# Nanobody replacements against a YqcC-like domain-containing protein

Target, a YqcC-like domain-containing protein: MNTENQVRQILEDIEQAMRDEKLWHATPPEAEAFESKEPFSVDTMSAEQWLQWVLVPRMYALLEAQAPLPTRFAITPYFEVAMPEALRLLSQLQRLDDLLNIED

Starting nanobody (numbered sequentially, like the target): QVQLVQSGGGLVQAGGSLRLSCAASVRGLLVYKMGWYRQAPGKQRELVADIRISGRTDYADSGKGRFTISRDNAKNTVYLQMNRLKPEDTAVYYCHAFVVDSPEPSAWGQGTQVTVSS

The two are predicted to dock like this:
């Protein structure tokens, strides 16, 4: 199984973990929230909003375009602080970090 | 820059079926989520169903078991099959798309009237 297929599986597992932890929402943030210049859009989005509406969709866009996946990828520490009790989600985020955190 | 063109809708008798279609016109952008909302007179717009590029779906309780959403990713087109229609399903149905990296991430169709007579 190549890296792209592993990423697709992890993204599906992230969605499921977010649903299980009641962090998944049907409605996106307002358009202004996507104009943030801050890391993780901390000024306009909650951590779960950023994950659902910024990170996950962007990963699918890269996969569908067959574009290079990011390297030096480490998002789990932010979520460990933001939602330390979301153990299922943190596990999936760590899988993603481990797969993509490549030191070239 | 994203345009949504809806088709389908109209008048149908209770118990009947309708199929709604919506095609997204995009260039180089990923349409991550497509779906349908509806708005009856005097009510707020509510989710009916959506589907993400992964194929995963969500349905509102009001149509669960009667409505089926599907998506053709190659055509950026979403379909809503509505069976066993009830007068309570009468509303304007709006297509919605969430588009990655668009200046306006949410795009809406023009709306189509669905009227279910008893």
């Amino acid at each position: 199984m190549n890296t792209e297929n592993q990423v697709r599986q992890i993204l599906e597992d992230i969605e499921q973990a977010m649903r299980d932890e009641k962090l998944w929402h049907a409605t996106p943030p307002e358009a202004e929230a996507f104009e943030s210049k801050e890391p993780f859009s901390v000024d306009t989005m909650s951590a779960e909003q950023w994950l659902q509406w910024v990170l996950v969709p962007r990963m699918y866009a890269l996969l569908e375009a067959q574009a290079p996946l990011p390297t030096r990828f480490a998002i789990t520490p932010y979520f460990e602080v933001a939602m330390p009790e979301a153990l299922r989600l943190l596990s999936q985020l760590q899988r993603l970090d481990d797969l993509l955190n490549i030191e070239d | 820059q994203v345009q949504l063109v809806q088709s389908g809708g109209g008048l149908v008798q209770a118990g009947g079926s309708l199929r709604l279609s919506c095609a997204a016109s995009v260039r180089g952008l990923l349409v991550y989520k497509m779906g349908w909302y509806r708005q009856a007179p005097g009510k707020q717009r509510e989710l009916v169903a959506d589907i993400r590029i992964s194929g995963r779906t969500d349905y509102a309780d009001s149509g669960k078991g009667r409505f089926t959403i599907s998506r053709d990713n190659a055509k950026n087109t979403v379909y809503l099959q509505m069976n066993r229609l009830k007068p309570e399903d009468t509303a304007v149905y709006y297509c919605h798309a969430f588009v990655v990296d668009s200046p306006e991430p949410s795009a809406w169709g023009q709306g189509t009237q669905v009227t279910v007579s008893s």

All structures and outcomes here come from computer predictions, and none has been measured in an experiment.

## The binding loops and the target's helices

Step 1. With the starting nanobody as the template, meaning the best design so far, what does the replacement F98V do?

Result: Predicted affinity falls sharply. The binder's Phe98, in CDR3, rests against the target's Pro28, Phe34, Trp53 and Pro57, and with valine the complex cannot be placed reliably. A small branched side chain probably cannot span these ring-shaped partners as phenylalanine does.

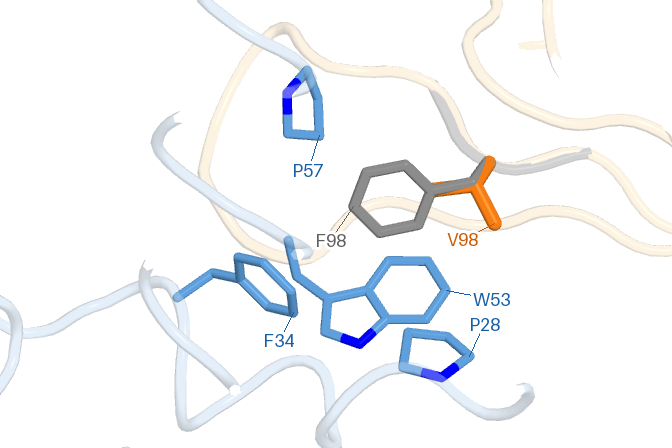
F98V laid onto the earlier pose near target Pro28, Phe34, Trp53 and Pro57, with the old side chain gray, the new one orange and target residues blue. In every panel, a dashed line is a polar contact in that particular model; the description keeps to bonds found in a majority of the models.

Step 2. How do L30H and S54G fare together?

Result: The pair scores far below the template. The binder's Leu30, in CDR1, lies against the target's Tyr60, Ala61 and Glu64, while its Ser54, in CDR2, also touches Tyr60. The variant has no dependable binding pose. Histidine is more polar than leucine and glycine loosens a loop, so either could be responsible.

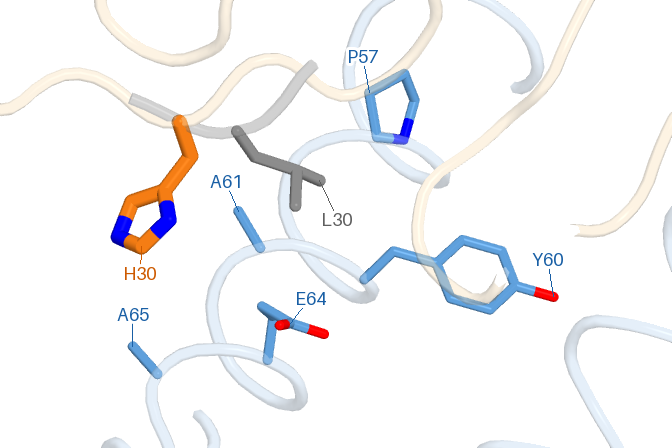
L30H beside target Tyr60, Ala61 and Glu64.

Step 3. What happens with R52G in CDR2?

Result: It is predicted to diminish binding greatly. The binder's Arg52 forms a salt bridge with the target's Glu15, although it also lies near the positive Arg19. With glycine, the pose becomes uncertain. This replacement both removes the side chain and frees the backbone, and either effect might matter.

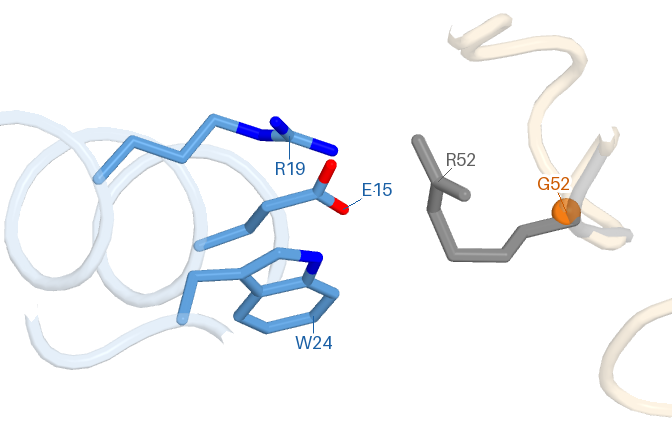
R52G laid onto the earlier pose near target Glu15, Arg19 and Trp24.

Step 4. What comes of combining R56F and F98I?

Result: Predicted affinity drops steeply, and no reliable pose emerges. In the template, the binder's Arg56, in CDR2, makes a salt bridge with the target's Glu15 and a hydrogen bond to Gln16, neither of which a phenylalanine side chain can supply. Isoleucine also removes the binder's ring at 98. Step 1 suggests that losing this ring could be enough, but the two effects are not separated.

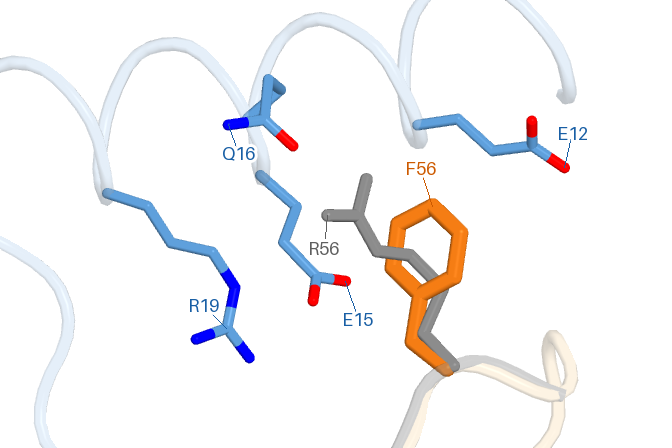
R56F laid onto the earlier pose near target Glu12, Glu15, Gln16 and Arg19.

Step 5. How does the binder respond to S54T with D101E?

Result: The combination is predicted to be very damaging. The binder's Thr54 still touches the target's Tyr60, and Glu101, in CDR3, keeps aspartate's salt bridge to the target's Arg58. Elsewhere, the binder's Tyr32 loses target Val56 and its Ile53 loses target Tyr60, while framework residues Tyr37 and Leu47 reach target Ala26. The longer acid might nudge the binder out of position, but these contacts do not clearly explain so large a loss.

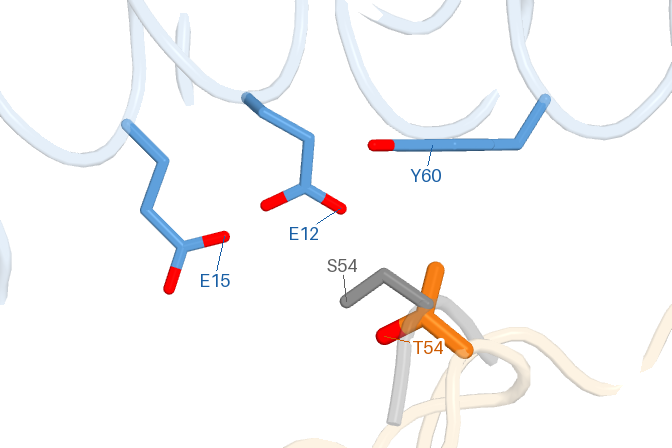
S54T beside target Glu12, Glu15 and Tyr60.

Step 6. What is the effect of Y32F in CDR1?

Result: It is predicted to be tolerated, scoring about level with the template, which is retained. The binder's Phe32 covers the target's Val56, Pro57 and Tyr60 just as tyrosine does. In this setting the ring seems to do the work, with little help from the hydroxyl.

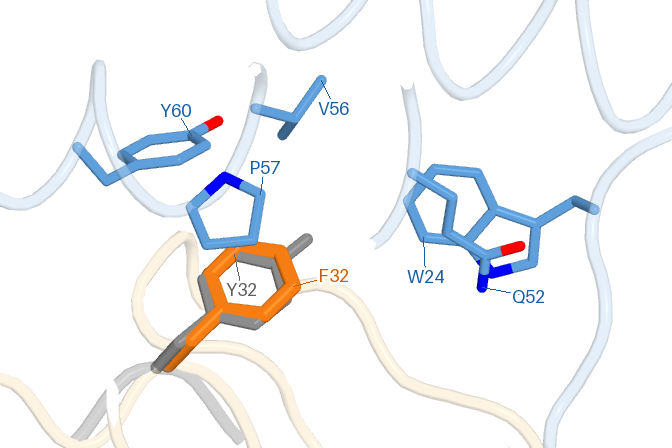
Y32F beside target Val56, Pro57 and Tyr60.

Step 7. Where does L30F plus D101Q leave the design?

Result: It scores far below the template, with no trustworthy pose. A bulky ring at binder position 30 may fit poorly where leucine meets the target's Tyr60, Ala61 and Glu64. Neutral glutamine at 101 also cannot form the salt bridge to the target's Arg58. Either replacement, or both, could account for the loss.

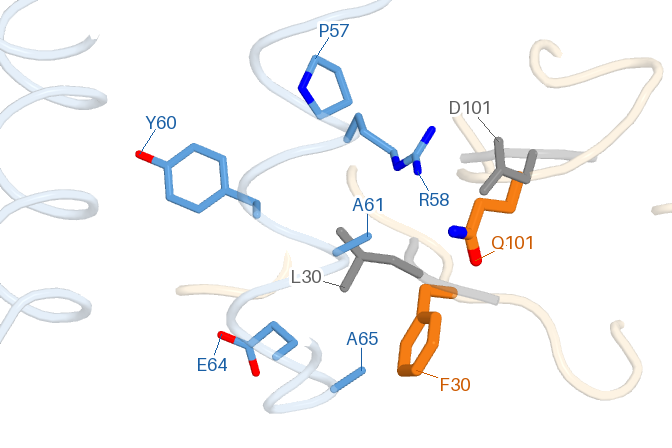
L30F and D101Q among target Arg58, Tyr60, Ala61 and Glu64.

## CDR2 and the surface around target Glu15

Step 8. What follows from R52S together with E104N?

Result: Predicted affinity rises, and both replacements enter the template. The binder's Ser52 has no stable contact, so the salt bridge to the target's Glu15 goes, along with the like charge near Arg19. In CDR3, Glu104 has no lasting partner, and Asn104 only grazes the target's Ala31.

Relief of charge repulsion may help, though neither replacement can take the credit alone. Since serine does without the salt bridge, the loss in step 3 may have more to do with glycine's flexibility.

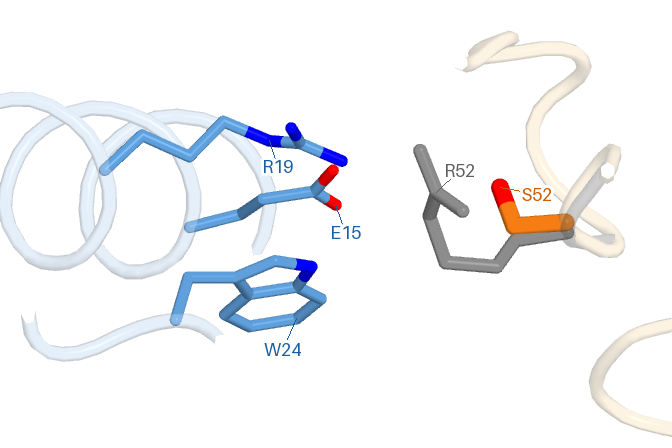
R52S near target Glu15, Arg19 and Trp24.

Step 9. What does S54T do alone on this template?

Result: It is predicted to boost binding and is carried forward. The binder's Thr54 touches the target's Tyr60 as serine does, while its Ile53 loses Tyr60 and its Pro105 loses target Ala31. The contacts do not explain the gain, although threonine's branched side chain might steady the loop. The contrast with step 5 casts suspicion on D101E, but the template has also changed since then.

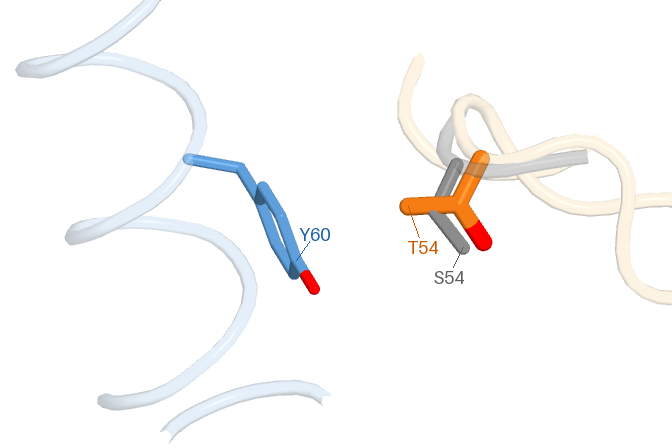
S54T beside target Tyr60.

Step 10. How does R56L compare?

Result: Predicted affinity is essentially unchanged, so Arg56 stays. The binder's Leu56 still lies against the target's Glu15 and Arg19. It gives up the salt bridge to Glu15 and the hydrogen bond to Gln16, but also removes a positive charge near Arg19.

Elsewhere, the binder's Ser52 gains a hydrogen bond to target Glu15, and its Tyr32 reaches target Trp53 and the Gln52 backbone. The binder's Ile53, Thr54 and Phe98 lose target Glu64, Tyr60 and Pro57, respectively. These gains and losses appear to cancel.

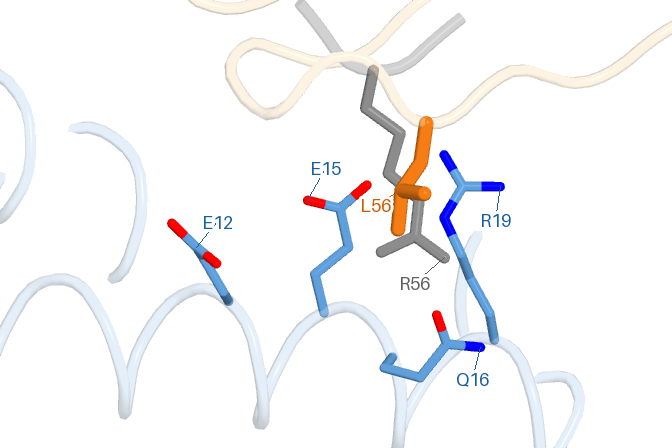
R56L beside target Glu12, Glu15, Gln16 and Arg19.

## The patch around target Trp53 and the flanking arginines

Step 11. What happens with Y32G?

Result: Predicted affinity plunges, and the pose is no longer well defined. Glycine removes the binder's ring from the target's Val56, Pro57 and Tyr60. Given that phenylalanine is tolerated in step 6, lost aromatic packing is a likely cause, perhaps compounded by a looser CDR1.

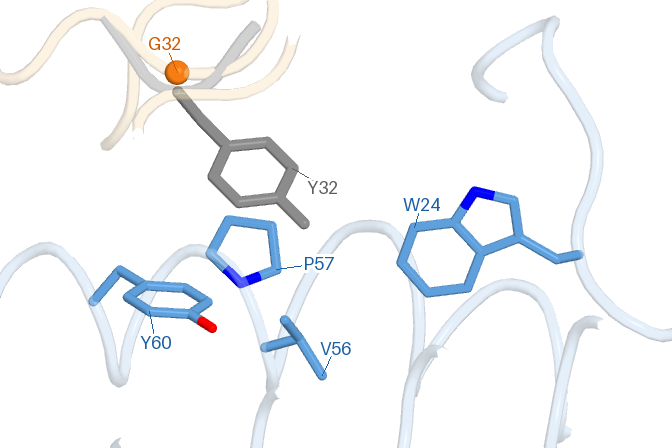
Y32G laid onto the earlier pose near target Val56, Pro57 and Tyr60.

Step 12. What is the outcome of pairing D58V with D101R?

Result: Together they are predicted to diminish binding severely, leaving no credible pose. The binder's Asp58, in CDR2, pairs with the target's Arg19, and its Asp101 pairs with the target's Arg58. Both salt bridges become impossible, and arginine at 101 would put one positive charge against another. That reversal is a plausible cause, though it is not tested alone.

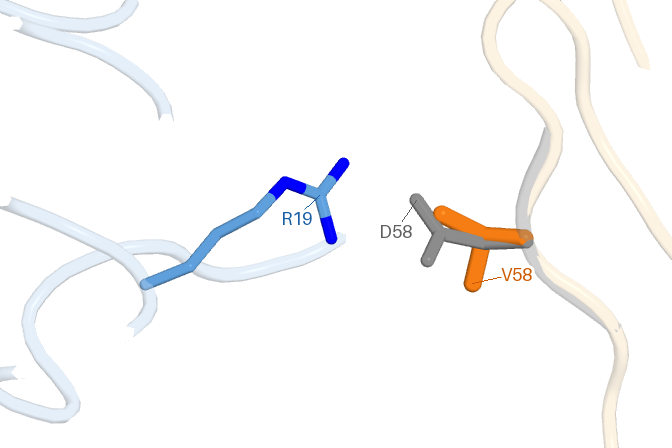
D58V laid onto the earlier pose near target Arg19.

Step 13. How does K33G in CDR1 fare?

Result: It is predicted to be advantageous and joins the template. The binder's Lys33 lies against the target's Trp53, whereas Gly33 has no persistent contact. The neighbouring Tyr32 now touches target Trp53 and Gln52 and hydrogen-bonds to the Gln52 backbone. Removing the long, charged side chain may let this ring settle closer.

The gain comes despite the binder's Ile53 losing target Glu64, its Thr54 losing target Tyr60, and its Arg56 losing the salt bridge to target Glu15.

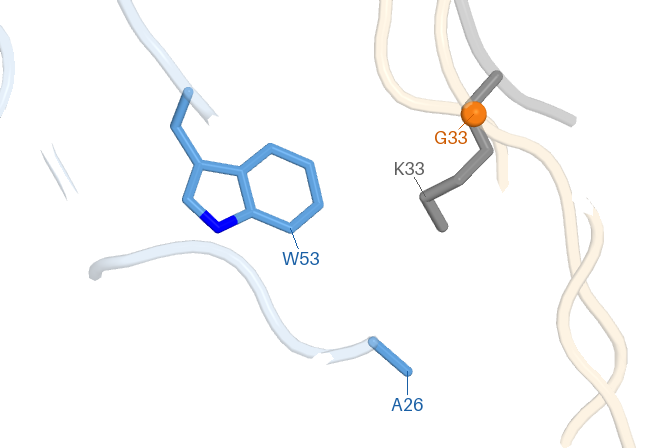
K33G near target Ala26 and Trp53.

Step 14. What does Y32F do with glycine next door?

Result: This time it scores far below the template. The binder's Tyr32 hydrogen-bonds to the backbone of the target's Gln52 and contacts Gln52, Trp53, Val56, Pro57 and Tyr60. With phenylalanine the binder shifts, the ring only brushes target Val54, and the binder's Thr54 loses its hold on target Glu12 and Glu15.

The hydroxyl that is dispensable in step 6 now appears to anchor the pose. A replacement tolerated on one template can be costly on another.

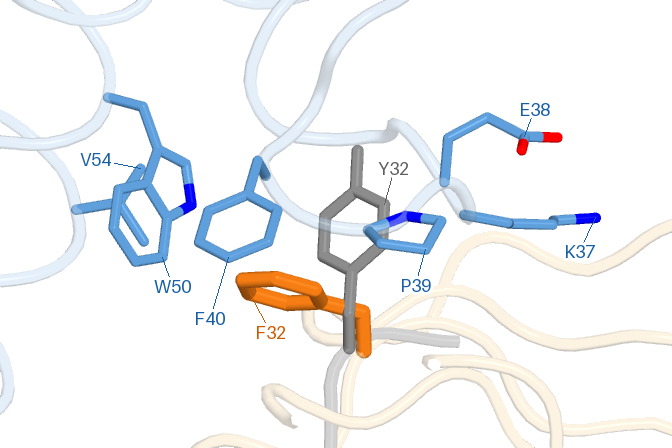
Y32F, with the old binder laid onto the new pose, near target Pro39, Phe40, Trp50 and Val54.

## CDR3, CDR2 and their partners on the helices

Step 15. What is the effect of V100P in CDR3?

Result: It scores on a par with the template, and valine is kept. Both residues at binder position 100 rest on the target's Pro57. A compact nonpolar side chain seems sufficient, and the loop apparently accommodates proline's restricted backbone.

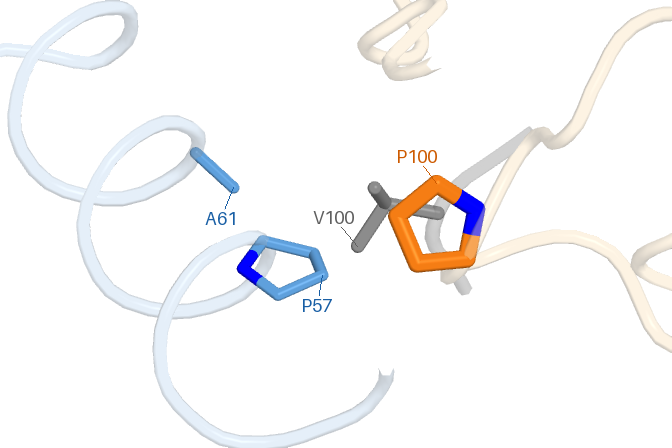
V100P near target Pro57 and Ala61.

Step 16. What does D58S do by itself?

Result: The replacement is predicted to be tolerated, with no clear gain, so Asp58 remains. The binder's salt bridge to the target's Arg19 gives way to a faint serine contact, and its Thr54 stops packing against target Glu15. This bridge seems to contribute little, perhaps because water competes for both charges. That adds to the suspicion of D101R in step 12, although valine at 58 need not behave like serine.

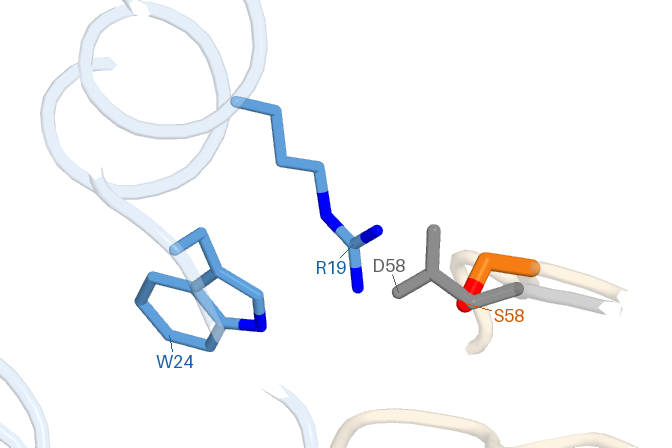
D58S near target Arg19 and Trp24.

Step 17. How does the template respond to S52G?

Result: Predicted affinity falls a long way. In this template the binder's Ser52 hydrogen-bonds to the target's Glu15, while glycine holds no contact. The binder moves, and its Tyr32 loses target Gln52 and Trp53, including the backbone hydrogen bond. Glycine is damaging here whether it replaces arginine or serine, which suggests that CDR2 needs a side chain at 52 to keep its shape, as well as to reach Glu15.

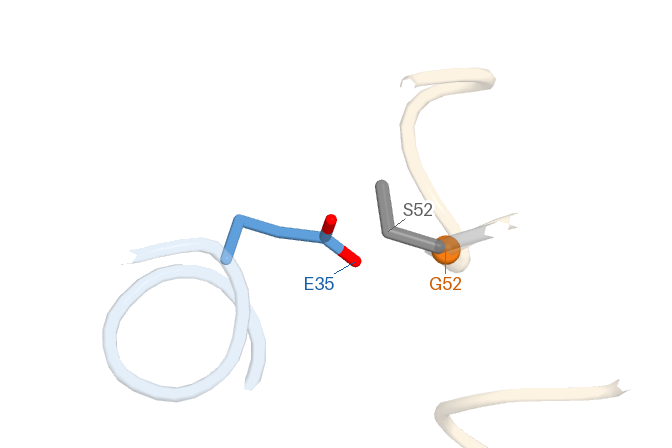
S52G, with the old binder laid onto the new pose, near target Glu35.

## What the target asks of a binder

The best design is the template from step 13, carrying K33G, R52S, S54T and E104N. It scores far above the starting nanobody, and its interface is predicted with confidence.

Final nanobody: QVQLVQSGGGLVQAGGSLRLSCAASVRGLLVYGMGWYRQAPGKQRELVADISITGRTDYADSGKGRFTISRDNAKNTVYLQMNRLKPEDTAVYYCHAFVVDSPNPSAWGQGTQVTVSS

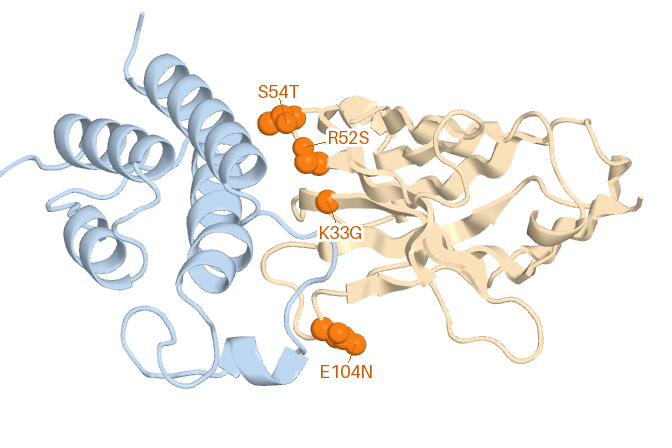
The whole final complex, with the target pale blue, the binder pale orange and the side chains that differ from the start as orange spheres.

The predictions favor two aromatic anchors on the binder. Phe98 covers the target's Pro28, Phe34 and Trp53, while Tyr32 spans the target's Gln52, Trp53, Val56, Pro57 and Tyr60. Glycine is preferred to lysine at binder position 33, and in that setting position 32 needs tyrosine's hydroxyl. Valine or proline at binder position 100 suits the target's Pro57.

Facing the target's Glu15, the predictions favor small hydroxyl-bearing residues: the binder's Ser52 and Thr54 both hydrogen-bond to it in the final model. Ser52 arrives together with Asn104, so their separate value is unknown. Near the target's Arg19 there is more freedom, with leucine tolerated at binder position 56 and serine at 58.

The binder's Leu30, against target Tyr60, Ala61 and Glu64, and its Asp101, paired with target Arg58, are safest retained. Every variant that alters either scores far lower, though always with a second replacement present. The clearest things to avoid, according to the predictions, are glycine at binder position 32 or 52, a small aliphatic side chain in place of Phe98, and loss of the Tyr32 hydroxyl once it has a hydrogen-bond partner.